# Reading a nanobody interface on a DUF6894 domain

One helical glutamate stands out on our target, a DUF6894 domain-containing protein from Phreatobacter. In the starting model it meets the binder, a nanobody, through charge, hydrogen bonding and packing all at once. Every structure here is predicted, and every outcome comes from comparing modelled interfaces, with nothing measured.

Target sequence: MASYLFDLDEDGSSLPAEQSLDFPTSQAACSEAVRALSEMMAETLLSNGHSRYLCITVRNGVGAAIFRASLKYDAQTLCSGTRPEPE

Starting nanobody: QVQLQESGGGLVQAGGSLRLSCAASGGTLSDYSVAWFRQAPGKAREFAAGITRDDRYIDYEDSVKGRFTISRDNAKNTMYLQMNSLKPEDTAVYYCAAMRAGSIVLLKTENRYSYWGKGTQVTVSS

Predicted starting complex, target first:
């Protein structure tokens, strides 16, 4: 077991890790970062819909970054905006 | 979506025990990561204990570790918080909360929780 820190970035809003989490290997910690990233993106896409950038950085027990993963979503409506018709 | 209802709060003397319950309706609790948060008078709400969606991880805030035990009974669609060796510092409103995300990395992150109970008061007297 070793301690790891997970820094989150959500659309430029940095959320540095405040507490460490323990994992048996660095591979397990990095796999959990990818799981967290996918869970954040899935929930976010269904709520807002246009563009999102999510990034997770994994740091080891001495604070060195060992892994970074990110997801970016962009959606664009390709039609002109709808205007209400006069009644 | 899922609705959450806490029960089991009350007044207890220091050193005593309480068991909080959180019953879920309108959804299946096993589809969610679940947690207890608490808010002491004049303080921000803080994580106390949580279980990830797949039951892979359980985590506790350091000040309650060893004294509180979170559990979930999926057959009863209910989550529990067993609180032992209670201290006056544990006085707070306790909220149960649920989120869809199933990762220990997100378990303590309050803004990821979309479903909240109304809270139950726990008061620990000297």
């Amino acid at each position: 077991m070793a301690s790891y820190l997970f820094d989150l970035d959500e659309d430029g809003s940095s959320l540095p890790a405040e507490q460490s989490l323990d994992f048996p290997t660095s591979q397990a910690a990095c796999s959990e970062a990818v799981r967290a990233l996918s869970e954040m993106m899935a929930e976010t896409l269904l709520s807002n819909g246009h563009s999102r950038y999510l990034c997770i950085t994994v740091r080891n027990g001495v604070g060195a970054a060992i892994f970074r993963a990110s997801l970016k979503y962009d959606a664009q409506t390709l039609c002109s905006g709808t205007r209400p018709e006069p009644e | 979506q899922v609705q959450l209802q806490e029960s089991g709060g009350g007044l207890v003397q220091a050193g005593g025990s309480l068991r909080l319950s959180c019953a879920a309706s309108g959804g299946t609790l096993s589809d969610y990561s679940v947690a207890w948060f608490r808010q002491a008078p004049g303080k921000a709400r803080e994580f106390a204990a949580g279980i990830t969606r797949d039951d892979r991880y359980i985590d506790y805030e350091d000040s309650v570790k060893g004294r509180f035990t979170i559990s979930r009974d999926n057959a009863k669609n209910t989550m529990y918080l067993q609180m032992n060796s209670l201290k006056p510092e544990d006085t707070a409103v306790y909220y149960c909360a649920a989120m869809r995300a199933g990762s220990i990395v997100l378990l303590k992150t309050e803004n990821r929780y979309s479903y909240w109970g109304k809270g139950t008061q726990v008061t620990v007297s000297s």

Numbering runs sequentially along each chain, without an antibody scheme. The glutamate is target E32, which shares a helical face with R35, A36, E39, M40 and E43. Beside it lie the strand residues F6, E10, L15, L21 and F23, and a loop bearing Q19. The nanobody covers this site with CDR3, flanked by CDR2.

Each step mutates the nanobody and compares the result with the baseline, the best design up to that point.

## The CDR3 tip and its CDR2 flank

Step 1 combines R56M and V105H. In CDR2, R56 forms a salt bridge with target E32 while lying near the like-charged R35. In CDR3, V105 packs against target F6 and A36. Predicted binding is greatly reduced, and the model finds no reliable placement for the nanobody. A larger, polar histidine may fit poorly in valine's nonpolar niche, though the two mutations cannot be separated.

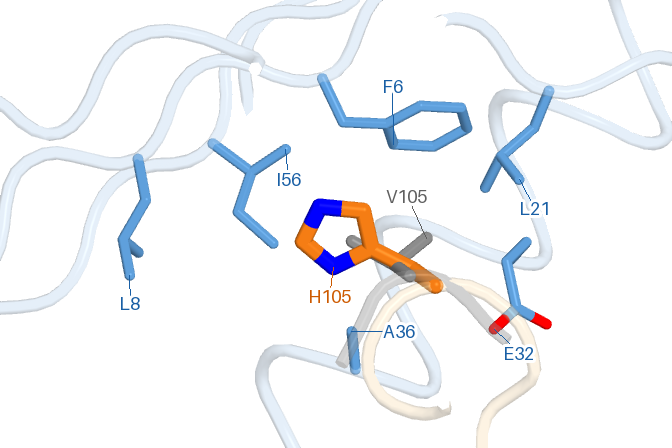
V105H near target F6, L21, E32 and A36, with the old side chain gray, the new one orange and the target's residues blue. These views use one predicted model apiece and draw its polar contacts as dashes; the discussion ignores those that don't recur across predictions.

Step 2 makes R53Y and G102H. R53 in CDR2 pairs with target E39, also close to R35, while G102 in CDR3 only grazes E32, R35 and E39. This variant is predicted to bind worse. The backbones of H102 and S103 gain hydrogen bonds to E39, but Y53 merely brushes R35, and the salt bridges from both 53 and 56 disappear. Two new rings may sit awkwardly against this charged face.

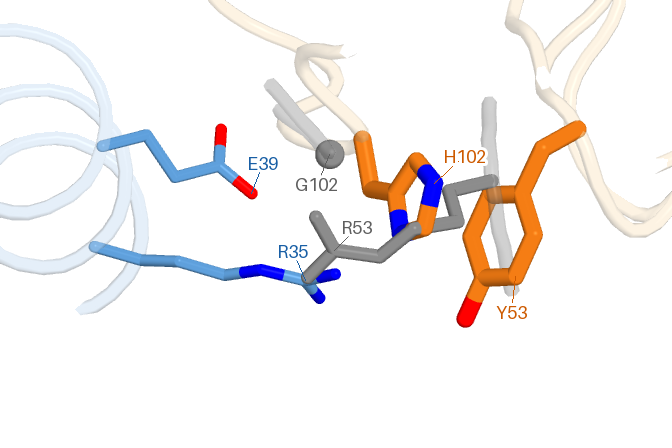
G102H and R53Y beside target R35 and E39.

In step 3 the mutations are D59V, at a CDR2 residue that skims target L21, and V105F, again at the contact with F6 and A36. The pair is predicted to be highly damaging, and no dependable complex emerges. Both this step and step 1 put a ring at 105, which suggests that the niche has room only for a compact side chain.

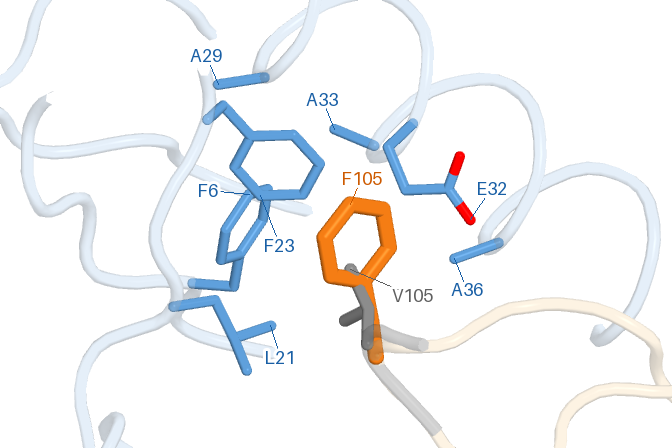
V105F, with the variant laid onto the earlier design's pose, among target F6, L21, F23, E32 and A36.

## Around target L21, Q19 and M40

Step 4 pairs D59P with L106I. D59 has only its faint contact with target L21, whereas L106 in CDR3 rests on A36 and M40. Predicted binding is essentially unchanged, so the starting design remains the baseline. P59 makes no lasting contact, and I106 gives up A36 but keeps M40. A leucine isomer apparently covers the methionine well enough.

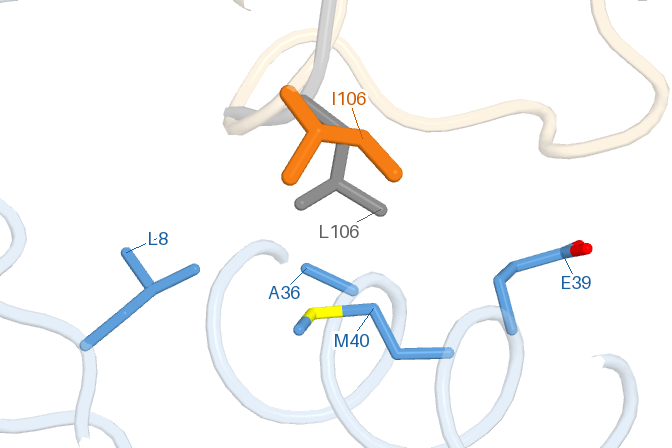
L106I next to target L8, A36, E39 and M40.

Step 5 introduces D59Y and G102A, replacing the light touches on target L21 and on the helix. The combination is predicted to be tolerated, without a gain, and is not kept. Y59 packs on target Q19 and L21 and hydrogen-bonds to Q19, as does binder E61. The backbones of A102 and S103 bond to target E39, while R53 loses its salt bridge there. The gains and the loss may cancel: a longer contact list need not mean a better design.

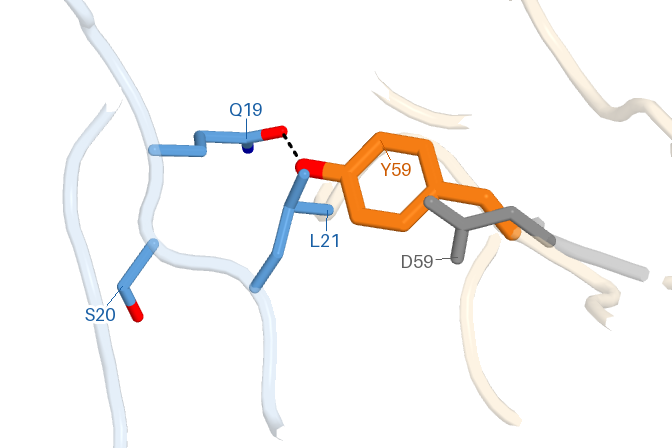
D59Y alongside target Q19, S20 and L21.

Step 6 changes two CDR3 residues through L106V and K108N. L106 lies on target A36 and M40, and K108 both packs against Q19 and hydrogen-bonds to it. Predicted binding is weaker. V106 scarcely reaches target L8 and M40, and N108 scarcely reaches Q19. Both side chains are shorter, so lost reach is a likely cause, although we cannot apportion it.

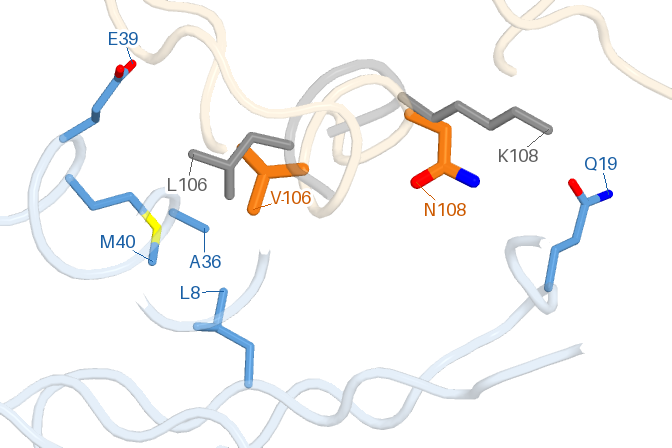
L106V and K108N with target L8, Q19, A36 and M40.

## Along the target helix

Step 7 is the single mutation S103Y. This CDR3 serine hydrogen-bonds to target E32 and nestles against R35 and A36. The change is predicted to impair binding severely, leaving the model unable to settle on a pose. Tyrosine keeps a hydroxyl but carries it at the far end of a ring, which probably cannot fit where the loop runs so close to the helix.

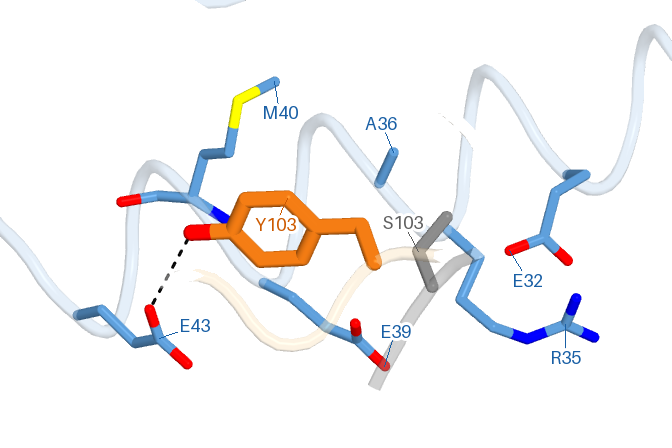
S103Y against target E32, R35, A36 and E39.

Step 8 makes A101F, at a CDR3 alanine that packs on target E39. Predicted binding is improved, and this design becomes the baseline. F101 extends across target E39, M40 and E43. The backbones of G102 and S103 now hydrogen-bond to E39, and S103 also bonds to the backbone of E32. A ring can cover methionine and the hydrocarbon stems of glutamates, and here it may also help seat the neighbouring loop.

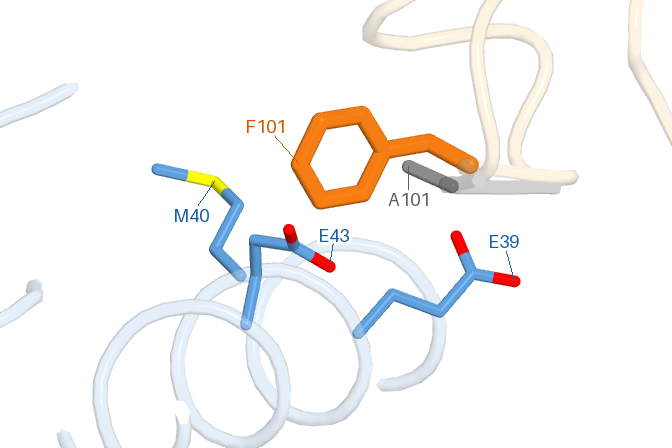
A101F beside target E39, M40 and E43.

Step 9 tries R56K with R100L. R56 pairs with target E32 and now also packs against R35, despite their shared charge. R100 in CDR3 has no consistent target contact. The variant is predicted to bind far worse, and its placement is unreliable. The contacts do not identify the cause, though R100 could be supporting the shape of CDR3.

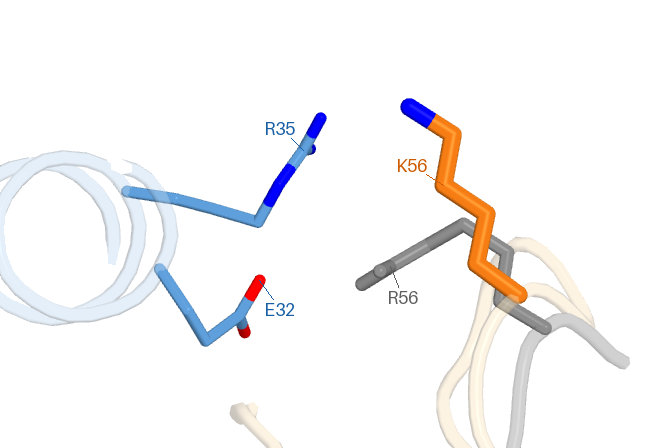
R56K near target E32 and R35.

## The strands and the Q19 loop

Step 10 brings together D59V and R112K. D59 still skims target L21, and R112 in CDR3 forms a salt bridge with E10. The pair is predicted to be advantageous, and both mutations join F101 in the baseline. V59 remains in slight contact with L21, while K112 keeps the E10 salt bridge and lies near the like-charged target R52. These contacts do little to explain the gain, and neither mutation can claim it alone. Valine is evidently acceptable at 59 here, which points further toward V105F as the problem in step 3.

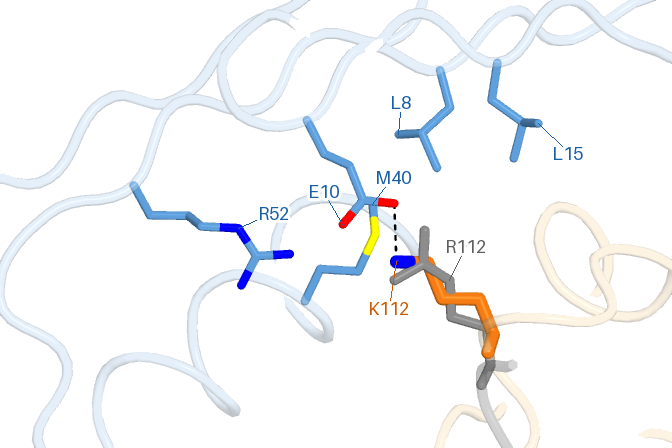
R112K among target L8, E10, L15, M40 and R52.

Step 11 tests I104D. At the CDR3 tip, I104 packs on target L21, F23 and E32, and its backbone hydrogen-bonds to E32. Predicted binding is much weaker. D104 retains only the packing on F23 and brings a negative charge close to E32. Lost hydrophobic cover and repulsion between carboxylates probably both contribute.

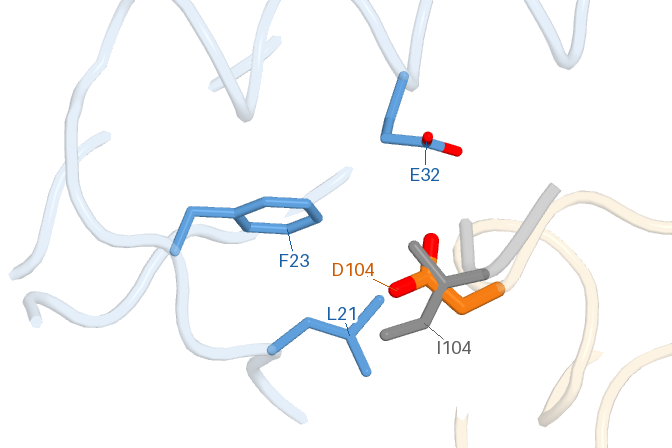
I104D facing target L21, F23 and E32.

Step 12 makes K108Y. In this baseline, K108 packs on target Q19 and L21 and hydrogen-bonds to Q19 and the backbone of S20. Predicted binding stays about the same, and the baseline keeps its lysine. Y108 loses the S20 bond but preserves the rest. Read with step 6, this suggests that reach matters more than positive charge at 108.

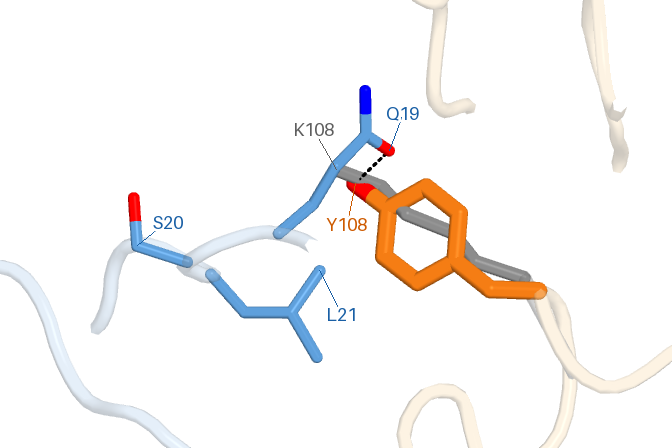
K108Y beside target Q19, S20 and L21.

## The loop flanks and the edges of the site

Step 13 combines Y57L, R100Y, F101L and G102K. Y57 in CDR2 currently packs on target E32, and R100 has no regular partner. F101 covers target E39, M40 and E43, and the G102 backbone bonds to E39. Together the mutations are predicted to impair binding. Y100 picks up E43, K102 keeps the backbone bond, and S103 adds a hydrogen bond to E39. However, L57 leaves the target, L101 misses M40, and R53 and R56 lose their salt bridges. Thinner packing may contribute, but no single mutation can be blamed.

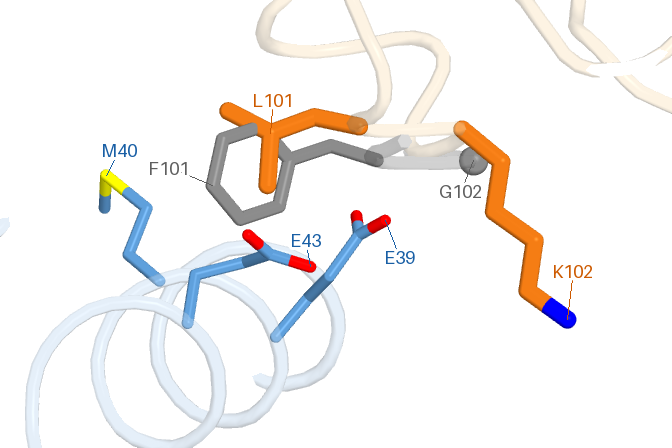
F101L and G102K along target E39, M40 and E43.

Step 14 makes L29I in CDR1, where the leucine has no persistent contact with the target. The mutation is predicted to be neutral and is not adopted. I29 also stays clear of the target, so little effect is expected from so conservative a swap.

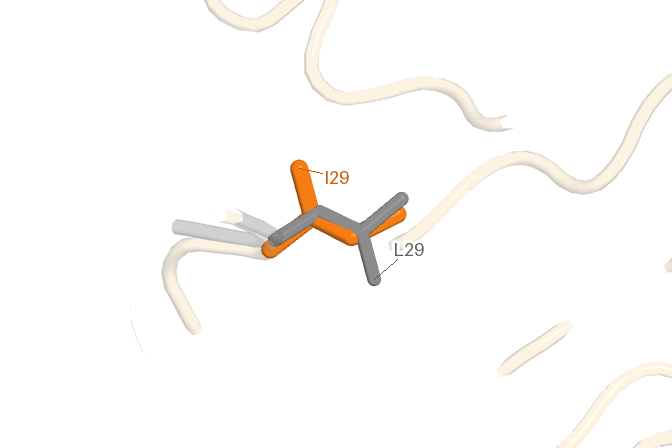
L29I, with no target residue close enough to be drawn.

Step 15 joins V59R, at the light contact with target L21, to R100A, at a position without a stable contact. Predicted binding is sharply reduced. R59 packs on L21 and A100 stays off the target, but I104 loses its backbone hydrogen bond to E32, hinting at a shifted CDR3. Every variant lacking R100 has fared worse, consistent with a structural role, though each also carries other mutations.

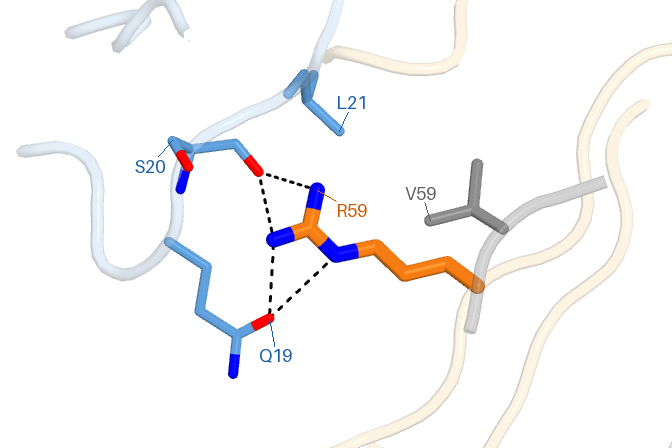
V59R near target Q19, S20 and L21.

Step 16 reverses a charge with K112D. The lysine pairs with target E10 and sits near R52. The design is predicted to bind worse. D112 holds no steady contact, even with R52, so the loss of a long, positive partner for E10 is the likely reason.

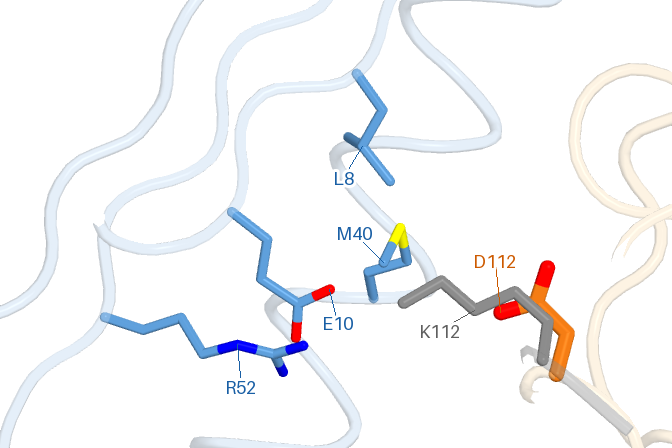
K112D with target L8, E10, M40 and R52.

Step 17 combines L29I, R56K, K108Y and N111L. L29 is away from the interface, and R56 pairs with target E32 near R35. K108 engages target Q19, S20 and L21, while N111 in CDR3 just grazes L15. Predicted binding is stronger, and all four mutations are carried forward. L111 packs on target L15, and Y108 spreads over E18, Q19 and L21, bonding to the Q19 backbone. Neither I29 nor K56 keeps a regular contact, so the salt bridge from 56 appears dispensable here. Because L29I and K108Y were each neutral alone, the new leucine contact is an attractive explanation, but R56K or the combination could also be responsible.

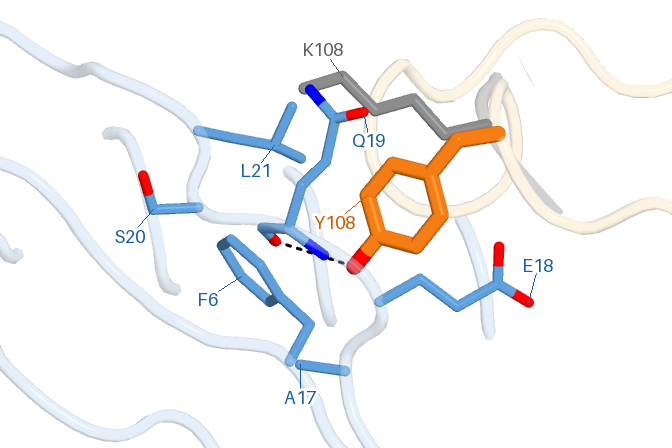
K108Y among target A17, E18, Q19, S20 and L21.

## The whole interface

The design from step 17 is the best overall, carrying L29I, R56K, D59V, A101F, K108Y, N111L and R112K. It is predicted to bind far better than the starting nanobody, with a confidently modelled interface.

Final nanobody: QVQLQESGGGLVQAGGSLRLSCAASGGTISDYSVAWFRQAPGKAREFAAGITRDDKYIVYEDSVKGRFTISRDNAKNTMYLQMNSLKPEDTAVYYCAAMRFGSIVLLYTELKYSYWGKGTQVTVSS

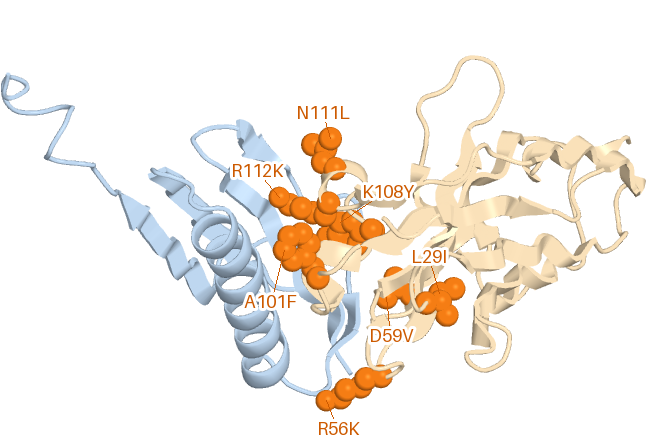
The whole final complex, with the target pale blue, the binder pale orange and the side chains that differ from the start as orange spheres.

The predictions favor a close-fitting CDR3 core. Binder position 103 suits a small hydrogen-bonding residue beside target E32, and 104 a hydrophobic one on L21 and F23. Position 105 appears to need a compact nonpolar side chain against F6 and A36, and 106 a leucine or isoleucine on M40. An aromatic ring at 101, across target E39, M40 and E43, is the one gain traced to a single mutation.

Around that core, the models favor lysine or tyrosine at 108 to reach target Q19, a positive charge at 112 for E10 and, more tentatively, leucine at 111 for L15. In the final model, binder R53 and D54 pair with target E39 and R35, and V59 packs on L21, although position 59 accepts varied side chains.

The predictions argue against rings at 103 or 105, aspartate at 104 or 112, and shortening 106 and 108 together. They also suggest keeping binder R100, which may support the loop despite having no steady contact with the target.